# Side Chains at Work: A Nanobody Against an Lrp/AsnC Family Transcriptional Regulator

The target is an Lrp/AsnC family transcriptional regulator from Thermoprotei.

Target sequence: MEAVLLINCIPGKEDEISQKLRTLPWVKVVYLVYGTYDIVVVIDVPTRDDLRTLVTKHIRGINGILSTTTLLVYERYEGLSV

Starting nanobody, numbered sequentially along the chain: EVQLVESGGGLVRAGGSLRLSCAASLRSFSLEILTMGWFRQDPGKEREFVAAISFDLPGTSYPDSVKGRFTISKDNARNAVYLQMNNLKPEDTAVYYCAVLVYNERTELNEYYWGQGTQVTVSS

The predicted pose of the binder on its target:
């Protein structure tokens, strides 16, 4: 199952947190973004229980994260442009 | 609080084998083990990652310097990990520190705890 995590963190900790996130299982990509959120993470995980464990303990346990918002993906379309 | 009990080091000839053990005692119900493993250190140098195994997710991790020679395993019931070190080389000589990464439910943060270290000496 695929999920998108929207993360806010302590200003200046974005790179440190992103490097930790990159090492986690099932993390496909970590984006540092401008705007309302600081970091966006794409996750593809086998089960809902695995997603809960990854998010609540491994991700939210990282020092400097202020909030996370989980968006469960119900459908994904690939772009057709080359 | 976490206490680590390490054992299994010693002196061995090049090409030989050793097995390290590390058991964690959790002093609080608020703590949950995420990962256990080993780092090693020569005097005057930074600690080098050696092996890790996850307790609540899949996966083991090794650097290229030990891959294929070292194998980490776990016993979830005992909160213990074991490092089988085969085909040892003189450059594997170091103090080996057990490490545990825990999630603290009370603080909602990850915490590292370290053992006192176990000397491994590989003679040529």
């Amino acid at each position: 199952m695929e999920a998108v995590l929207l993360i806010n963190c302590i200003p200046g900790k974005e790179d440190e947190i992103s490097q930790k996130l990159r090492t986690l299982p099932w993390v496909k990509v970590v984006y540092l973004v401008y705007g309302t959120y600081d970091i966006v993470v794409v996750i593809d995980v086998p089960t809902r229980d695995d997603l809960r464990t990854l998010v609540t303990k491994h991700i939210r346990g990282i020092n400097g994260i202020l909030s996370t918002t989980t968006l469960l993906v119900y459908e994904r379309y690939e772009g057709l442009s080359v | 609080e976490v206490q680590l009990v390490e054992s299994g080091g010693g002196l061995v000839r090049a090409g030989g084998s050793l097995r390290l053990s590390c058991a964690a005692s959790l002093r609080s119900f608020s703590l949950e083990i995420l990962t256990m493993g080993w780092f090693r250190q020569d005097p005057g140098k930074e600690r080098e990652f050696v092996a890790a195994i996850s307790f609540d997710l899949p996966g083991t991790s090794y650097p290229d310097s030990v891959k294929g020679r070292f194998t980490i395993s776990k016993d979830n019931a005992r909160n213990a990990v074991y490092l089988q070190m085969n085909n040892l080389k003189p450059e594997d000589t170091a103090v080996y520190y057990c490490a545990v990464l825990v999630y603290n439910e009370r603080t909602e943060l990850n915490e590292y705890y370290w053992g006192q270290g176990t000397q491994v000496t590989v003679s040529s």

Every structure and every effect on binding described here is a likely but unverified prediction from a structural model; none was measured.

## CDR2 and CDR3

The first mutant carried Asp56Tyr in CDR2 and Tyr103Asp in CDR3. Relative to the working design, here the starting nanobody, the pair was predicted to weaken the association with the target. One change replaced an acid with an aromatic ring, and the other did the reverse. Neither binder could be placed reliably on the target, so the contacts offer no explanation. Both changes were dropped.

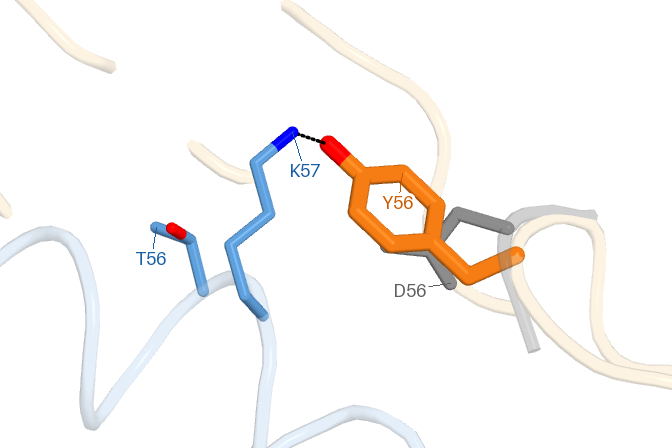
Asp56Tyr, with the old side chain gray, the new one orange and target residues Thr56 and Lys57 blue; the old binder is laid onto the new pose. Here and below, any dashes link polar atoms that lie close in one sampled model; some don't hold up in repeat predictions, and the text doesn't count them.

The next mutant combined Leu57Tyr in CDR2 with Tyr103Lys, Leu109Gly and Asn110Phe in CDR3. After these changes, the binder was expected to hold on to the target more loosely than the working design did. The set altered size, charge and flexibility all at once, and again there was no dependable placement before or after. The cause stays open, and the starting nanobody remained the working design.

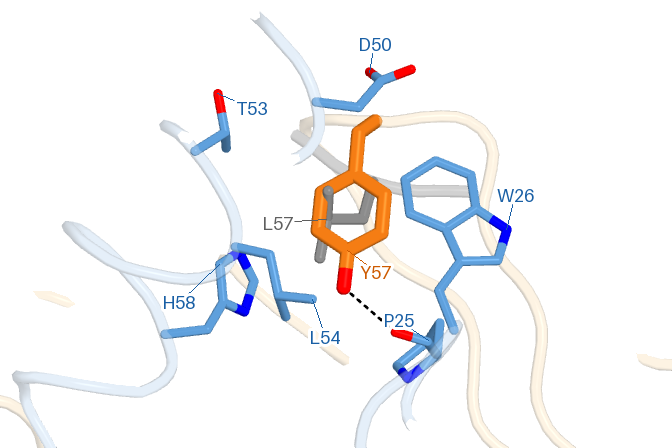
Leu57Tyr beside target residues Pro25, Trp26, Asp50, Thr53, Leu54 and His58.

Two gentler CDR3 changes followed: Asn110Thr and Glu111Asp. In silico, the mutant's affinity declined relative to the working design. Threonine is still small and polar, and aspartate keeps glutamate's negative charge on a shorter side chain. With no trustworthy contacts to compare, the model does not show why even these modest swaps cost affinity. Neither was kept.

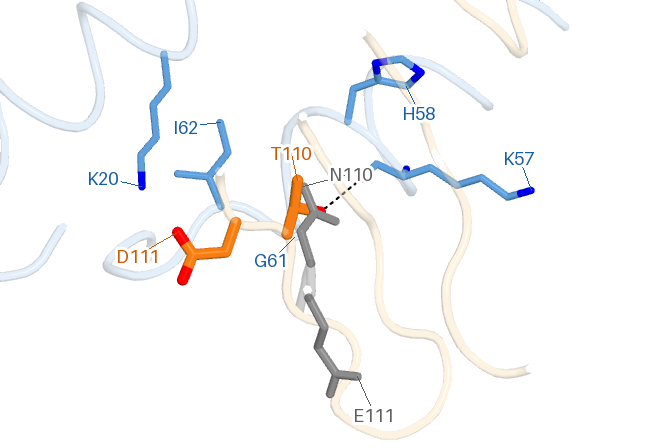
Asn110Thr and Glu111Asp beside target residues Lys20, Lys57, His58, Gly61 and Ile62.

## CDR1 and CDR3

Thr35Asp in CDR1 was paired with Leu101Tyr in CDR3. Applied to this binder, the two changes were predicted to yield a tighter binder of the target. The old contacts are unknown, but the mutant had a confident pose: Asp35 formed a salt bridge with the target's Lys20, on a helix, and Tyr101 packed against the same lysine. An acid facing a lysine is a plausible source of the gain, though the pair was never separated. Both changes were carried forward.

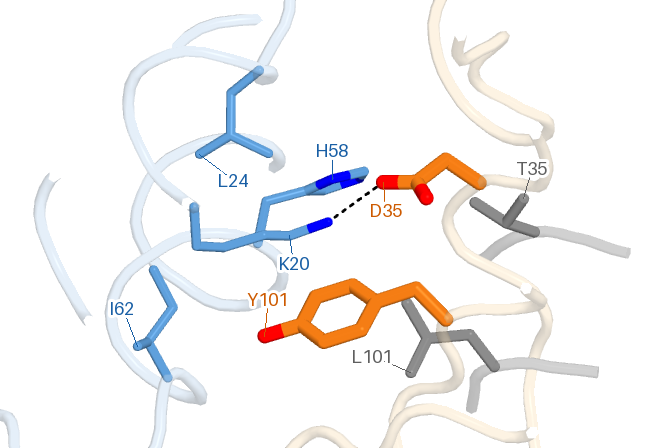
Leu101Tyr and Thr35Asp beside target residues Lys20, Leu24, His58 and Ile62.

## The Helices Bearing Lys20 and His58

Asp56Asn and Asn110Tyr were then tried together. For this variant, the predicted affinity change was a loss. In the working design, Asp56 hydrogen-bonded to and packed against the target's His58. The Asn110 side chain hydrogen-bonded to the backbone of Lys57 and His58, while its own backbone paired with that of Gly61. The mutant's contacts could not be modelled with confidence. Tyrosine may simply have been too bulky for position 110, but Asp56Asn could also have contributed. The working design was unchanged.

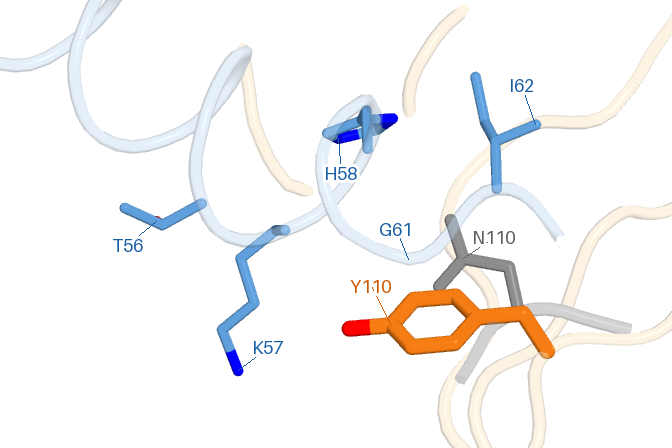
Asn110Tyr beside target residues Thr56, Lys57, His58, Gly61 and Ile62.

Tyr112Asn, in CDR3, was tested alone. Relative to the working design, it was predicted to weaken the association with the target. Tyr112 had hydrogen-bonded to Lys20 and rested against it. Asparagine is polar too, but smaller and without a ring, so it probably could not replace both contacts. The mutant had no reliable pose to confirm this, and Tyr112 stayed.

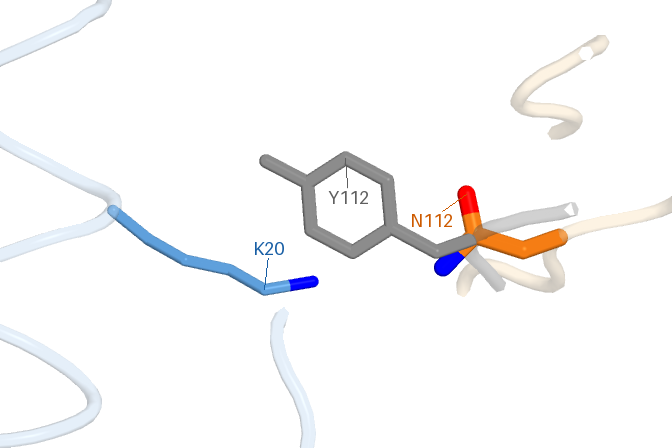
Tyr112Asn beside target residue Lys20.

Leu57Phe in CDR2 came with Tyr112Phe in CDR3. After the two changes, the binder was modelled as holding the target more loosely than the working design. Leu57 had nestled among the target's Trp26, Thr53, Leu54 and His58. Tyr112Phe kept the ring but removed the hydroxyl, and with it the means to hydrogen-bond to Lys20, a likely part of the cost. How much the bulkier Phe57 mattered cannot be told. Both were set aside.

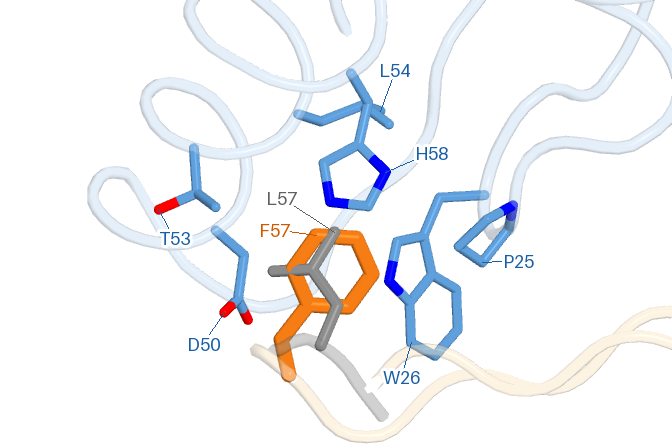
Leu57Phe beside target residues Pro25, Trp26, Asp50, Thr53, Leu54 and His58.

Asp56Leu and Asn110Asp formed the next mutant. In silico, its affinity declined sharply relative to the working design. Leucine cannot make the hydrogen bond that Asp56 gave His58, which may explain part of the drop. Asp110 is close to asparagine in size but adds a negative charge. No dependable pose shows what became of the contacts with Lys57, His58 and Gly61. Asp56 and Asn110 were retained.

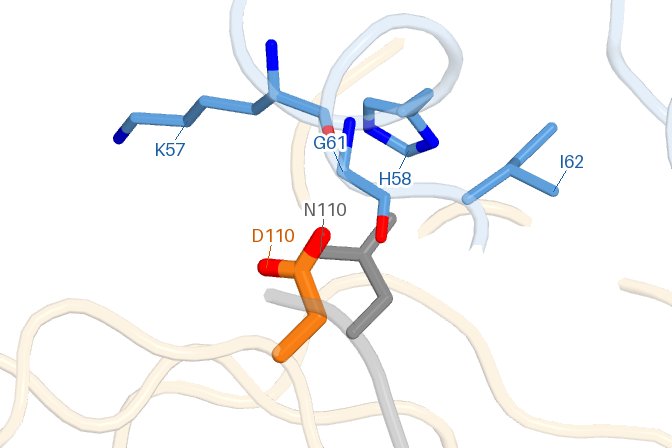
Asn110Asp, the variant laid onto the earlier design's pose, beside target residues Lys57, His58, Gly61 and Ile62.

## CDR1 and CDR2 Across the Helices

Glu32His in CDR1 was joined by Leu57Thr in CDR2. Applied to this binder, the pair was predicted to yield a much looser binder of the target. Glu32 had formed a salt bridge with the target's Lys57, and histidine lacks the negative charge to do so. Threonine is also smaller and more polar than the leucine it replaced. Either loss could matter, and the two were not tested apart. Neither change went forward.

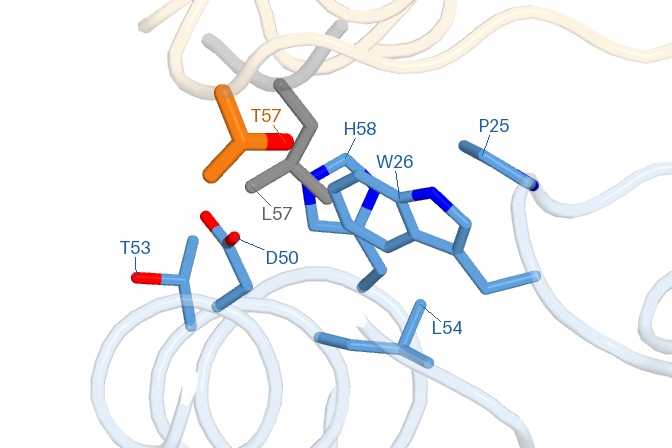
Leu57Thr beside target residues Pro25, Trp26, Asp50, Thr53, Leu54 and His58.

Position 32 was changed again, this time as Glu32Tyr, alongside Ser61Leu in CDR2. For this variant, the model predicted a loss of affinity. Tyrosine, like histidine, cannot replace the glutamate's charge opposite Lys57. Ser61 had hydrogen-bonded through its side chain to the backbone of the target's Thr23, which leucine cannot do. The shares of the two changes are unknown, and the working design kept both original residues.

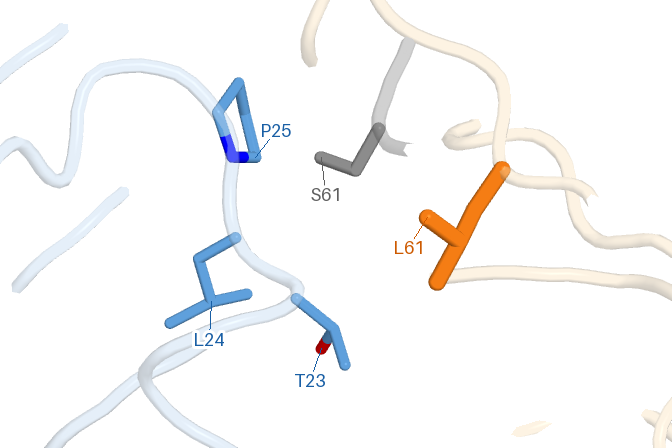
Ser61Leu beside target residues Thr23, Leu24 and Pro25.

Leu34Met in CDR1 was combined with Asp56Leu in CDR2. Relative to the working design, the mutant was predicted to have a greatly weakened association with the target. Leu34 had packed against Lys57 and His58; methionine is also nonpolar, but longer and more flexible. The lost polar group at position 56, which had faced His58, is the plainer suspect, though the model could not place the mutant securely. Both changes were rejected.

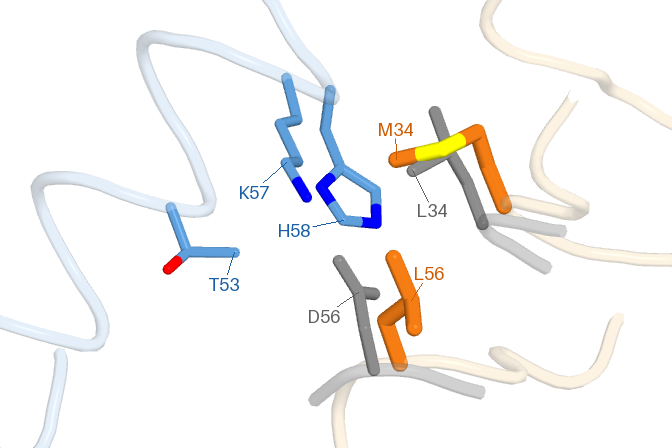
Leu34Met and Asp56Leu beside target residues Thr53, Lys57 and His58.

## CDR3 at Gly61

Asn110Ser was tested alone. After this change, the binder was predicted to hold on to the target more tightly than the working design did. The side-chain hydrogen bonds to the backbone of Lys57 and His58 disappeared, yet the backbone pairing and packing with Gly61 remained. The smaller serine may have fitted more comfortably in this close contact. Ser110 joined the working design.

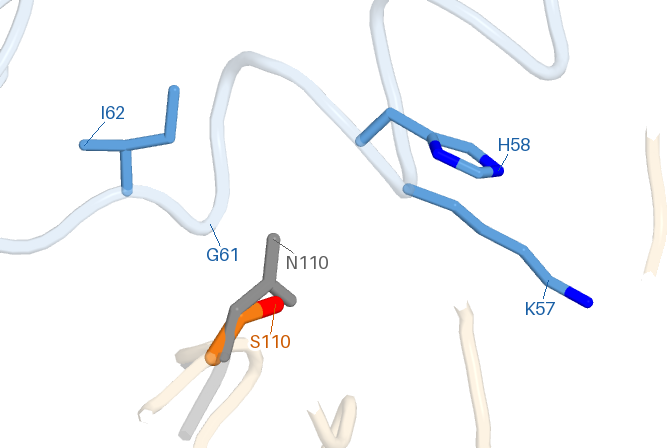
Asn110Ser beside target residues Lys57, His58, Gly61 and Ile62.

## CDR2 at Pro25 and Trp26

Gly59Ala, also alone, added a single methyl group. In silico, the mutant's affinity was about on par with the working design. Gly59 had made no lasting contact, whereas Ala59 packed against Pro25 and Trp26 in a target loop. Meanwhile, Leu57 exchanged a contact with Pro25 for one with Asp50, and Ser61 stopped packing on Thr23. These gains and losses may have cancelled out. The change was not adopted at this point.

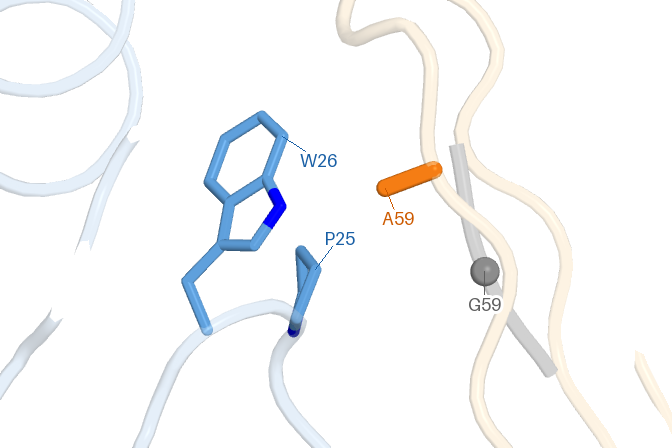
Gly59Ala beside target residues Pro25 and Trp26.

Gly59Ala then returned with Pro58Asn in CDR2 and Arg106Ser and Glu108Arg in CDR3. Applied to this binder, the four changes were predicted to yield a tighter binder of the target. Ala59 again packed on Pro25 and Trp26, but Pro58's contact with Trp26 was lost, as was Tyr103's with Lys57. Position 106 touched nothing in either design, and position 108 had only marginal contact. The contacts do not account for the gain, and no single change can claim it. All four were carried forward.

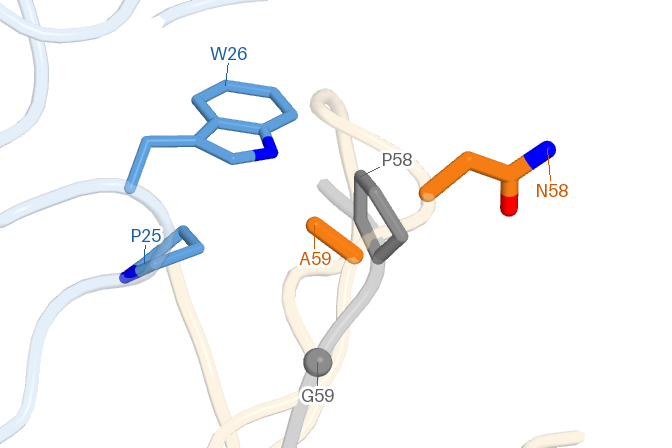
Gly59Ala and Pro58Asn beside target residues Pro25 and Trp26.

## CDR1 and CDR3 Over the Helices

Leu34Tyr was combined with three CDR3 changes: Arg108Ser, Ser110Leu and Tyr112Ser. For this variant, the predicted affinity change was a large loss. Tyr34 still packed on Lys57 and His58, and Leu110 gained contacts with His58 and Ile62. Asp35 and Asp56 also picked up polar contacts with His58 and Lys57, respectively. Ser112, however, reached nothing, where Tyr112 had held Lys20. That loss may have outweighed the gains, but the four changes were not separated. None was kept.

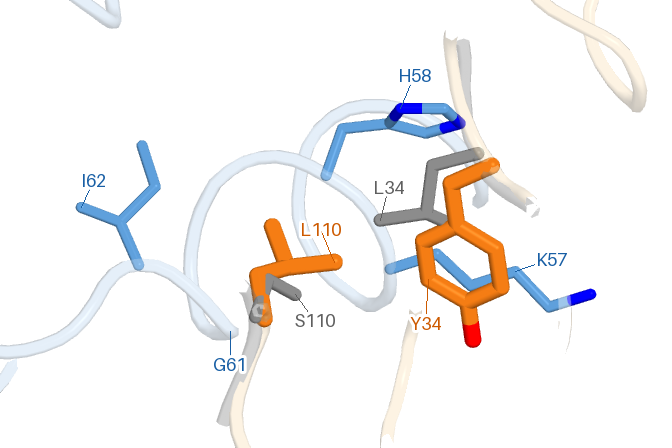
Ser110Leu and Leu34Tyr beside target residues Lys57, His58, Gly61 and Ile62.

## CDR1 Positions 29 and 35

Phe29Ser and Asp35Phe, both in CDR1, were made together. Relative to the working design, they were predicted to strengthen the association with the target. Asp35 gave up its salt bridge with Lys20, and Phe35 instead packed against Leu24, Pro25, Trp26 and His58. A large aromatic side chain suits such a largely nonpolar surface, a likely reason for the gain. The binder also shifted, bringing Phe49 and Ala52 onto Pro25 and Ser54 onto Trp26. Position 29 touched nothing before or after, so its share is unclear. Both changes were adopted.

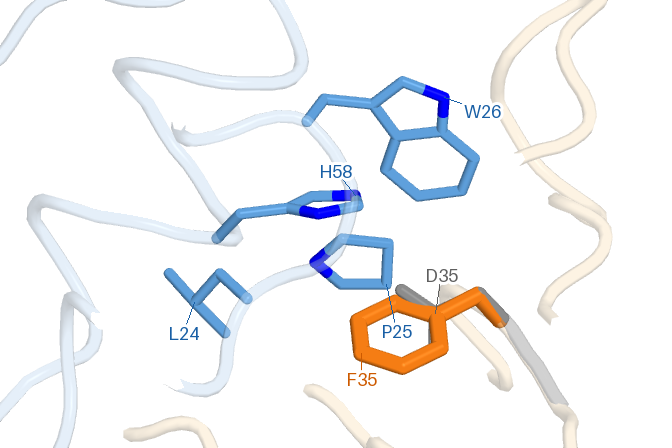
Asp35Phe beside target residues Leu24, Pro25, Trp26 and His58, with the old binder laid onto the new pose.

## The Assembled Interface

This last mutant was the best overall, with a predicted affinity far better than the starting nanobody's. It carried Phe29Ser, Thr35Phe, Pro58Asn, Gly59Ala, Leu101Tyr, Arg106Ser, Glu108Arg and Asn110Ser.

Final sequence: EVQLVESGGGLVRAGGSLRLSCAASLRSSSLEILFMGWFRQDPGKEREFVAAISFDLNATSYPDSVKGRFTISKDNARNAVYLQMNNLKPEDTAVYYCAVYVYNESTRLSEYYWGQGTQVTVSS

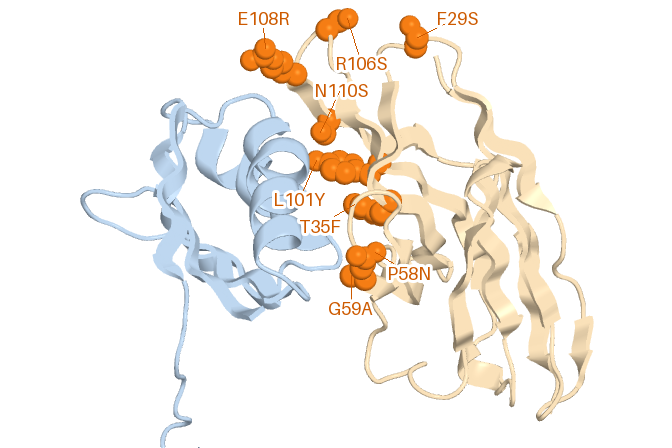
The whole final complex, with the target pale blue, the binder pale orange and the side chains that differ from the start shown as orange spheres.

## What This Target Wants From a Binder

The predictions favor a nonpolar center with polar contacts around it. At position 35, a large aromatic residue was favored against Leu24, Pro25 and Trp26, although it arrived with Phe29Ser. Leucine was favored at 57, where tyrosine, phenylalanine and threonine all appeared in weaker mutants, always with other changes. Leu34 likewise remained the better-supported choice against Lys57 and His58.

Around that center, the predictions favor an acid at 32 for Lys57, aspartate at 56 for His58, and serine at 61 for the target's backbone, though none of these was tested alone. Tyrosine is favored at 112: asparagine lost affinity by itself, and phenylalanine and serine did so in company. In the final model, Tyr112 bonds to Thr23 instead of Lys20. Tyr101 also contributes, packing on Lys20, Leu24 and His58.

Position 110 calls for a small side chain close to Gly61. Serine beat asparagine in a direct test, while bulky or acidic replacements appeared only in weaker mutants. What the predictions advise against is crowding position 110, removing the acids that face Lys57 and His58, or trimming Tyr112.